Substitutions in a nanobody against molybdenum cofactor cytidylyltransferase

Target, a bacterial molybdenum cofactor cytidylyltransferase: MASVSAVLLAAGESSRMGEPKALLLWQGRPLIQYQIASLADAGAEETVVVLGAQAHRLAPYVRGPGRLTVIINPLWPQGKTTSIVLGLREVSRQASGILVLAVDQPRPPSVLRPLLEAHERQAPLLVLPVYQGRRGHPPLFHRALLPELLEIREESKGLHAVVEGHRSETVEIPVDNPIVLVDLNTPEDYQEARRRFGA

Starting nanobody, numbered sequentially along its chain: QVQLQESGGGLVQPGGSLRLSCAASGSNFEDYDFGWYRQAPGKQREQVATIEADLSTNYADSVKGRFTISRDNAKNTVYLQMNSLKPEDTAVYYCNADREPNPFLTVKSWGQGTQVTVSS

The predicted pose of the binder on its target:
Amino acid sequence: MASVSAVLLAAGESSRMGEPKALLLWQGRPLIQYQIASLADAGAEETVVVLGAQAHRLAPYVRGPGRLTVIINPLWPQGKTTSIVLGLREVSRQASGILVLAVDQPRPPSVLRPLLEAHERQAPLLVLPVYQGRRGHPPLFHRALLPELLEIREESKGLHAVVEGHRSETVEIPVDNPIVLVDLNTPEDYQEARRRFGA
Amino acid sequence: QVQLQESGGGLVQPGGSLRLSCAASGSNFEDYDFGWYRQAPGKQREQVATIEADLSTNYADSVKGRFTISRDNAKNTVYLQMNSLKPEDTAVYYCNADREPNPFLTVKSWGQGTQVTVSS
Repeated sequence: MASVSAVLLAAGESSRMGEPKALLLWQGRPLIQYQIASLADAGAEETVVVLGAQAHRLAPYVRGPGRLTVIINPLWPQGKTTSIVLGLREVSRQASGILVLAVDQPRPPSVLRPLLEAHERQAPLLVLPVYQGRRGHPPLFHRALLPELLEIREESKGLHAVVEGHRSETVEIPVDNPIVLVDLNTPEDYQEARRRFGA
Repeated sequence: QVQLQESGGGLVQPGGSLRLSCAASGSNFEDYDFGWYRQAPGKQREQVATIEADLSTNYADSVKGRFTISRDNAKNTVYLQMNSLKPEDTAVYYCNADREPNPFLTVKSWGQGTQVTVSS
């Protein structure tokens, strides 16, 4: 029986205007809450939220539907990889798939749900969304990759290395929404994405 | 939520003893379950010992009879007394705290770790 756990990464020092990126508004809600709701609506059985640099400030805002685990990663200065690994260790042992999403990559349920459906149907080692031939985020990993995922390191390109190493086992899901390519790295990215996606 | 800081690690000879401390800052210390975990180079992190808010304890088979976990709610500190240390106990030791404020939310905190090295 398929069961997808989500890991939501919110451990970085993303403050640009005196406020963490995770608290910027997206469709009227703090971005972290939007993402939690989107993951639950798409069918994730649980969401493991990894906090770090801004943990004290963000923890009160970690709210939403579904089962939530909040993890505070003290090793966040050593790189994103430490947050990913810590989150992966905390997913349910019943999970057949693990979806890894960054808080600064807003994704609506309409983009996420097809990924979960592909996992339920085919159980491939890896599922990715694709917009017009371009691979986007988030990846959904089969639990069989968990031993490899737990060994990722910053110096070996982290999660990217696992994705590239399994290109031939990846099911690509066409999605007619360019948001799968969007990261909110700068204030300019955020303002443009808000205009473009009506957030 | 609590922030955790481990201390008490170091270099010790086989057969020796160390006591690790995990100081917790923040509120509601008495409501948390705590644990000690360890990770040796190239190995998976493993549970060593846990102590629940109700004081129930559990130990990994490899440390039973040698290690004792305890908590002092007045000092907001969790301890791991490690006796009869072996080279196999060499690892980074991490403190962990878990709390469930409601049935749909679990809060977990990890410390940064303290190195224990057992060698002659």

All structures and binding outcomes here were computed rather than measured.

1. The first variant carried Phe104→Val in the nanobody's CDR3 loop. Phe104 had formed a backbone-to-backbone hydrogen bond with Leu68, in a strand of the target. The predicted verdict was a severely impaired binder. No reliable binding pose emerged, and since valine retains the backbone groups for that bond, the contacts did not explain the loss.

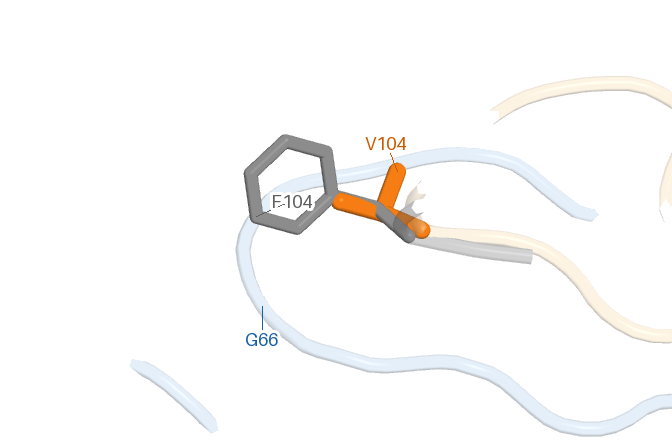
Phe104→Val beside the target's Gly66, with the old side chain gray, the new one orange and the target's residues blue. Dashes in these pictures mark polar contacts in a single prediction; only those that persist from model to model count as bonds in the text.

2. Phe104→Val was next combined with Thr106→Tyr, also in CDR3. Phe104 had bonded to the target's Leu68, while Thr106 had made backbone hydrogen bonds with Leu68 and Val70 and rested against Thr69. Were the starting binder to take on both, the expected result would be a large loss of binding. The complex had no dependable pose. Val104 had already done this alone, so tyrosine's effect could not be separated.

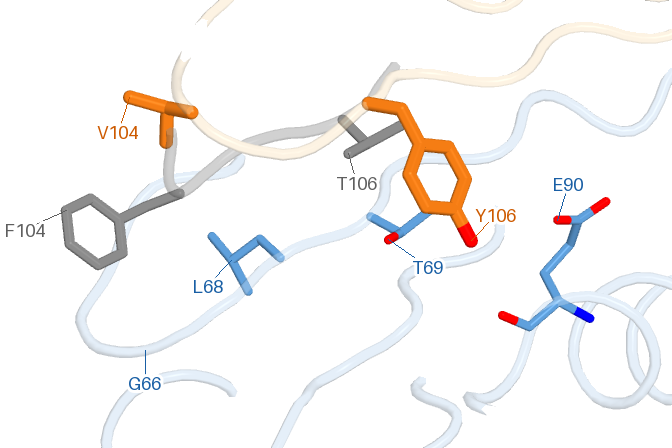
Phe104→Val and Thr106→Tyr, overlaid on the earlier pose near the target's Gly66, Leu68, Thr69 and Glu90.

3. Val107→Ile altered a CDR3 residue that only grazed the target's Val70. It appeared beneficial to predicted binding, and this variant became the baseline. Isoleucine touched Val70 just as lightly, so no new contact accounted for the gain. Both residues are β-branched and suit an extended backbone, and the extra carbon may have helped support the loop.

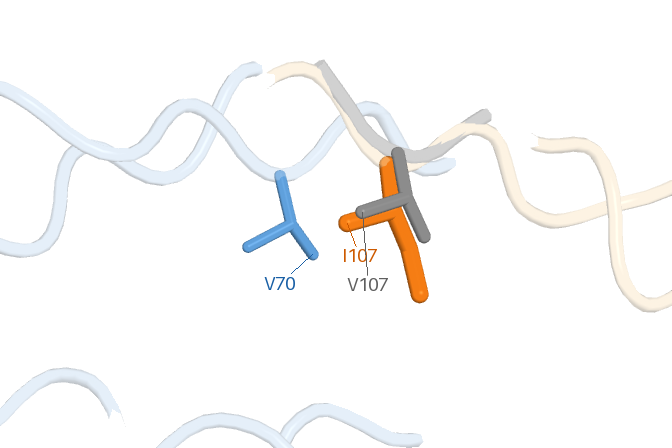
Val107→Ile beside the target's Val70.

4. Leu105→Lys put a positive charge in CDR3 where leucine had packed against the target's Leu68. The variant's modelled grip was far looser than the baseline's. It found no convincing pose, plausibly because a charged group pays for shedding water, and a hydrocarbon neighbor offers nothing in return.

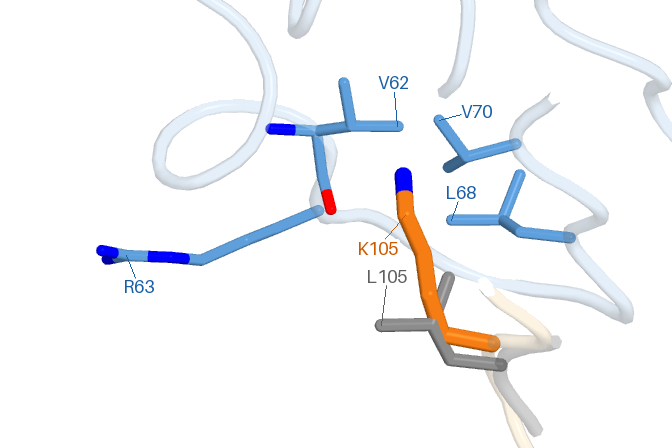
Leu105→Lys, overlaid on the earlier pose near the target's Val62, Arg63, Leu68 and Val70.

5. Leu105→Arg replaced the same partner of the target's Leu68 with a larger cation. Introducing it sharply decreased predicted affinity. Again no pose could be trusted, consistent with a site that preferred a nonpolar side chain.

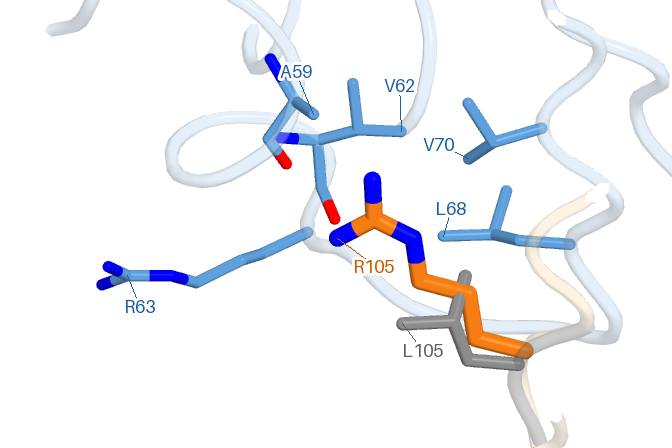
Leu105→Arg, overlaid on the earlier pose near the target's Ala59, Val62, Arg63, Leu68 and Val70.

6. Phe104→Leu came with Ser109→Asp. Phe104 had bonded to the backbone of the target's Leu68, and Ser109, further along CDR3, had brushed Ile72. The computed verdict was a badly impaired binder. Its placement was unresolved. A carboxylate may have been unwelcome beside isoleucine, but either substitution could have been responsible.

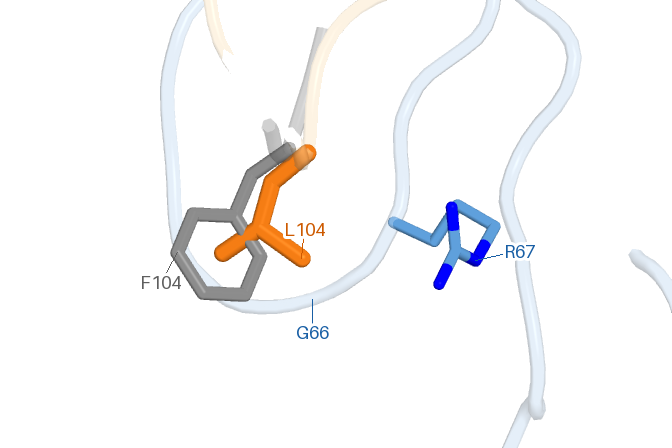
Phe104→Leu beside the target's Gly66 and Arg67.

7. Leu105→Phe and Thr106→Tyr placed two rings side by side. Leu105 had leaned on the target's Leu68, and Thr106 had touched Thr69 while bonding to Leu68 and Val70. Adopting both would be expected to cost a great deal of binding. No credible pose remained. The added bulk might have disturbed the close backbone pairing, although neither ring was tested alone.

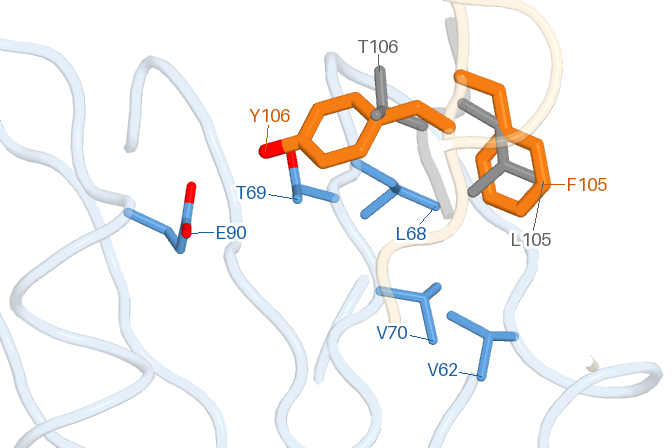
Leu105→Phe and Thr106→Tyr, overlaid on the earlier pose near the target's Val62, Leu68, Thr69, Val70 and Glu90.

8. Phe104→Tyr and Ser109→Ala added one hydroxyl and removed another. The old residues had bonded to the target's Leu68 and skimmed Ile72, respectively. The pair appeared inconsequential for predicted binding and was not kept. Tyr104 retained the backbone bond and Ala109 the faint contact, suggesting that serine's hydroxyl was dispensable.

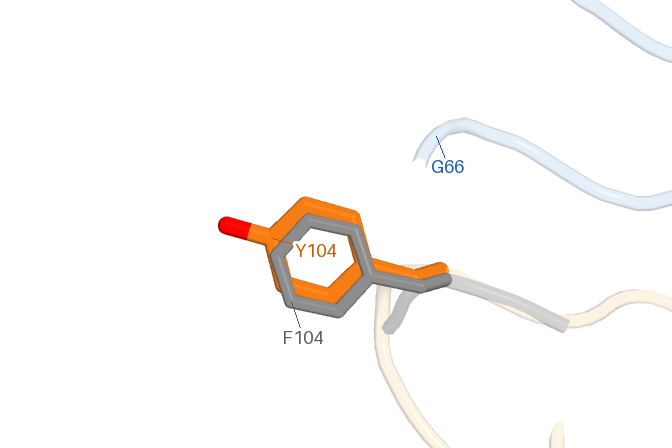
Phe104→Tyr beside the target's Gly66.

9. Ser109→Tyr enlarged the residue at the edge of the target's Ile72. The computed grip was about as tight as before, so the baseline stood. Tyrosine packed against Ile72, and the binder's framework residue Arg45 gained contact with the target's Arg89. Extra packing evidently did not guarantee a gain, perhaps because those like charges offset it.

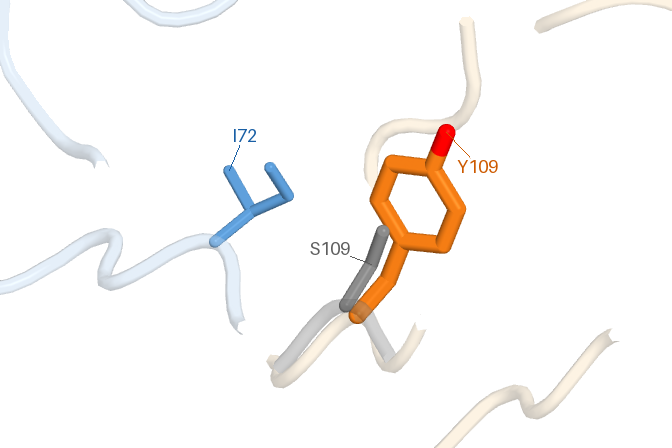
Ser109→Tyr beside the target's Ile72.

10. Ile107→Val restored the original residue, alongside Ser109→Thr. Ile107 and Ser109 had made only glancing contact with the target's Val70 and Ile72. Introducing the pair greatly decreased modelled affinity. No reliable pose was found. The starting design had docked with Val107, so Thr109 probably contributed, though such light contacts did not reveal how.

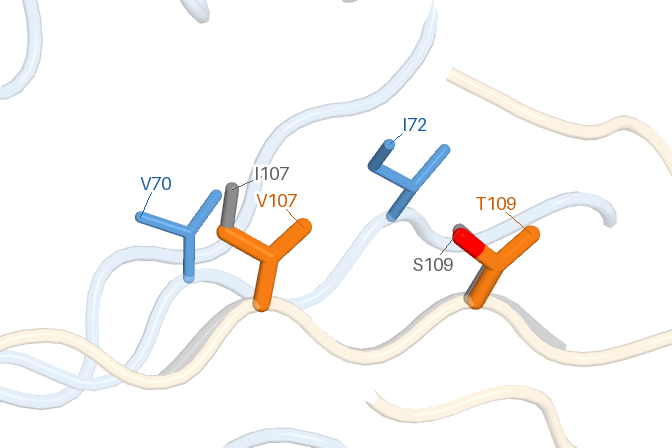
Ile107→Val and Ser109→Thr beside the target's Val70 and Ile72.

11. Lys108→Asp was paired with Ser109→Trp. Lys108, in CDR3, had packed against the target's Thr69 and Glu90, formed a salt bridge with that helical glutamate, and made backbone hydrogen bonds with Val70 and Ile72. Ser109 had just reached Ile72. The predicted verdict was a much weaker binder. It lacked a settled pose. Aspartate would turn attraction to Glu90 into repulsion, a likely cause, but tryptophan's share was unknown.

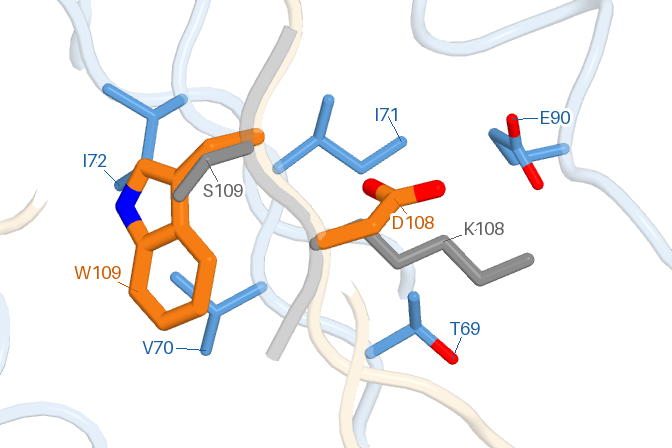
Lys108→Asp and Ser109→Trp, overlaid on the earlier pose near the target's Thr69, Val70, Ile71, Ile72 and Glu90.

12. Ser109→Asn exchanged the hydroxyl near the target's Ile72 for an amide. Were the baseline to take it on, the predicted result would be a steep loss of binding. No convincing complex formed. Asparagine favors strands less than serine or tyrosine does and offers isoleucine little nonpolar surface, either of which might have mattered.

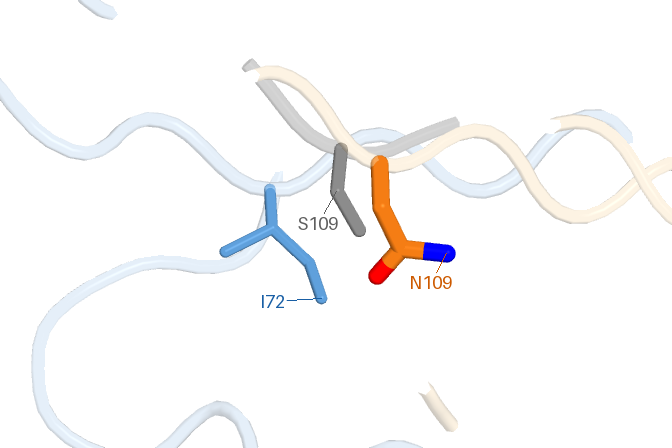
Ser109→Asn beside the target's Ile72.

13. Phe104→Thr removed the ring from the residue bonded to the target's Leu68. It appeared to make little difference to computed binding and was not retained. Thr104 preserved the backbone bond, so a ring was apparently unnecessary. Threonine closely resembles valine in shape, which argued against blaming branching for the first variant's result, although that variant also lacked Ile107.

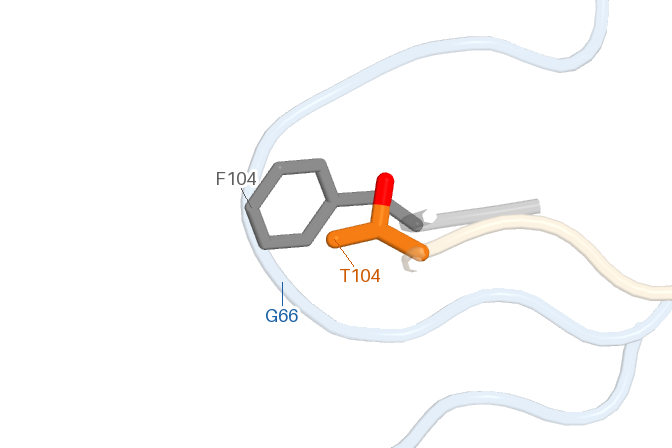
Phe104→Thr beside the target's Gly66.

14. Leu105→Val shortened the side chain lying against the target's Leu68. The predicted grip was looser than before. Valine hardly reached Leu68, suggesting that this position needed leucine's length as well as its nonpolar character.

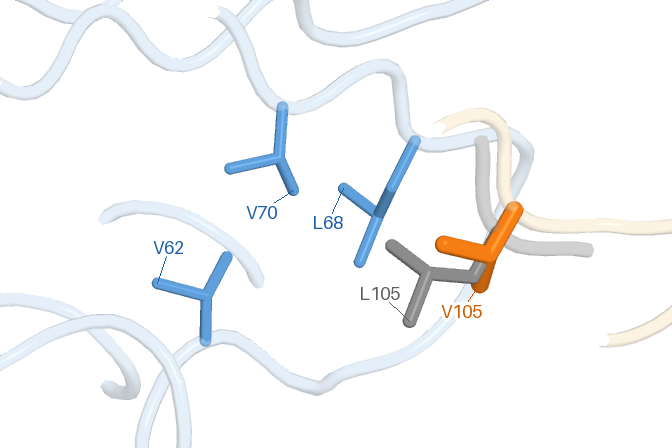
Leu105→Val near the target's Val62, Leu68 and Val70.

15. Lys108→Asn replaced the residue that had touched the target's Thr69, bonded to Val70 and Ile72, and paired with Glu90. Introducing it heavily reduced expected affinity. No dependable pose survived. Short, neutral asparagine could not form the salt bridge, so losing lysine's charge and reach seemed sufficient even without aspartate's repulsion.

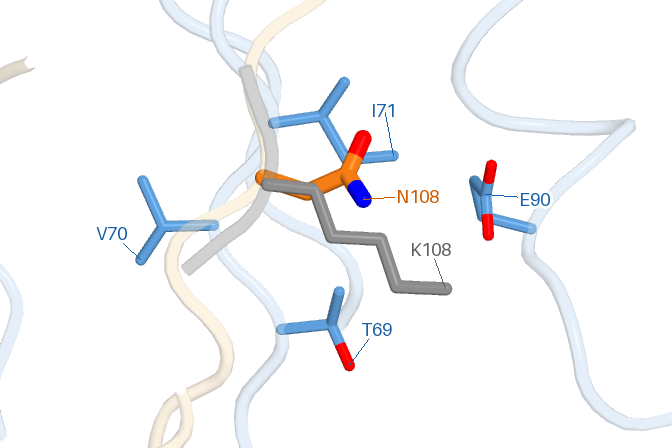
Lys108→Asn, overlaid on the earlier pose near the target's Thr69, Val70, Ile71 and Glu90.

16. Phe104→Met came with Ser109→Val. Phe104 had supplied a backbone bond to the target's Leu68, and Ser109 a marginal contact with Ile72. The computed verdict was an improved binder, which became the baseline with Ile107 retained. Met104 kept the bond and also packed against Gly66 and Arg67 in a target loop, while Val109 packed against Ile72. Flexible methionine may have molded to the loop, and nonpolar, strand-favoring valine plausibly suited Ile72, but neither could be credited alone.

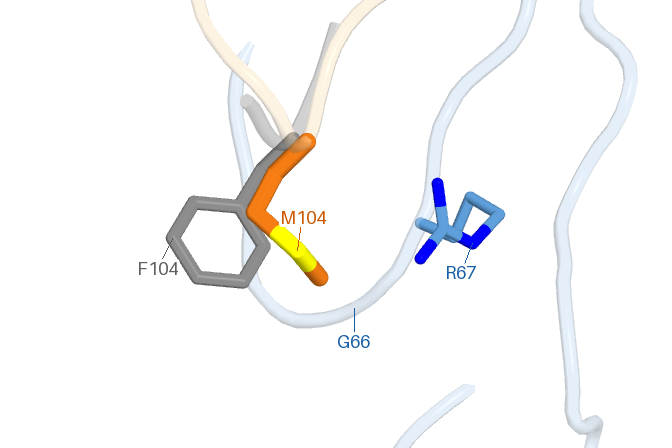
Phe104→Met beside the target's Gly66 and Arg67.

17. Glu100→Arg and Leu105→Lys made CDR3 more positive. Glu100 had no lasting target contact, whereas Leu105 had rested on the target's Leu68. Taking on both would be expected to weaken binding greatly. The nanobody adopted a different pose, with Lys105 against Thr69, Ile71 and Glu90 and salt-bridged to the last, while Arg100 still made no steady contact. The new ion pair apparently could not compensate for the original arrangement.

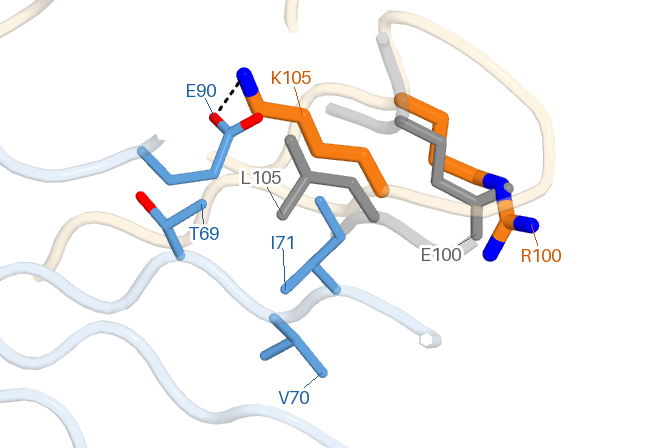
Glu100→Arg and Leu105→Lys, with the old binder overlaid on the new pose near the target's Thr69, Val70, Ile71 and Glu90.

18. Asn28→Gly in CDR1 accompanied Leu105→Lys. Asn28 had not consistently touched the target, and Leu105 had packed against its Leu68. The pair appeared highly detrimental to predicted binding. No trustworthy pose emerged. Lys105 alone had done the same to an earlier baseline, making it the likelier cause.

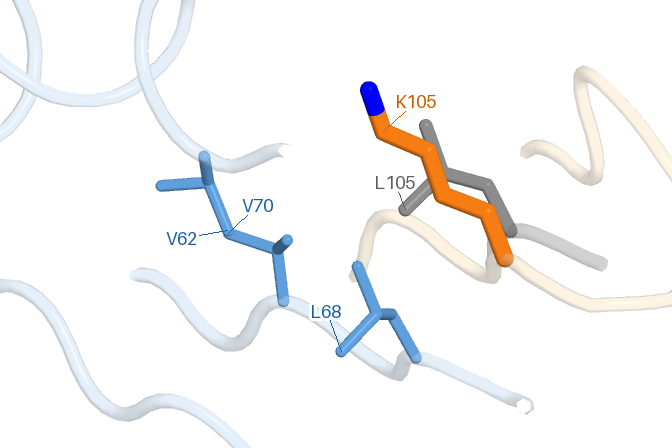
Leu105→Lys, overlaid on the earlier pose near the target's Val62, Leu68 and Val70.

The best design was variant 16, carrying Phe104→Met, Val107→Ile and Ser109→Val: QVQLQESGGGLVQPGGSLRLSCAASGSNFEDYDFGWYRQAPGKQREQVATIEADLSTNYADSVKGRFTISRDNAKNTVYLQMNSLKPEDTAVYYCNADREPNPMLTIKVWGQGTQVTVSS

It was predicted to bind far better than the starting nanobody, with moderate confidence in the modelled interface. Its Pro103 also made a backbone hydrogen bond to the target's Arg67, and its Trp110 one to Ile72.

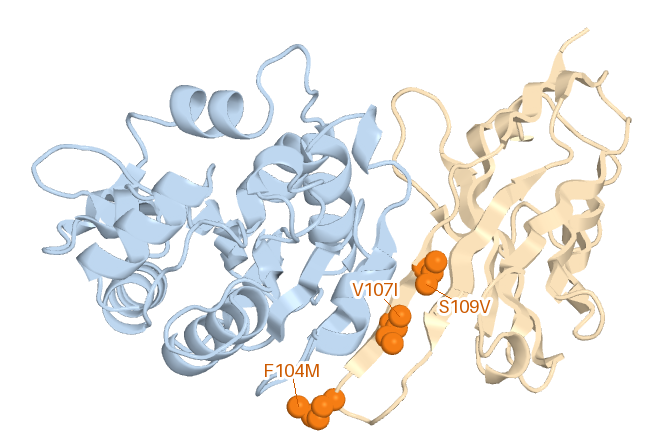
The final complex, with the target pale blue, the binder pale orange and the side chains that differ from the start as orange spheres.

The predictions favored a binder that paired along the target's strand from Leu68 to Ile72, through the backbones of binder residues 104, 106, 108 and 110. The clearest side-chain preferences were leucine at 105, nonpolar and long enough to reach Leu68, and lysine at 108, positive and long enough to reach Glu90. Isoleucine was preferred to valine at 107, and methionine at 104 with valine at 109 was favored as a pair. Thr106 stayed against Thr69. In the framework, Gln1 packed on the target's Ile72, Trp110 on Pro74 and Leu86, and Gln112 on Pro74 and Leu75, though replacements there went untested.

The predictions disfavored positive charge or a shorter side chain at 105, loss of lysine at 108, asparagine at 109 and, in the starting background, valine at 104. Tyrosine at 106 and aspartate, threonine or tryptophan at 109 appeared only in poorly performing combinations, so they warranted caution rather than individual blame.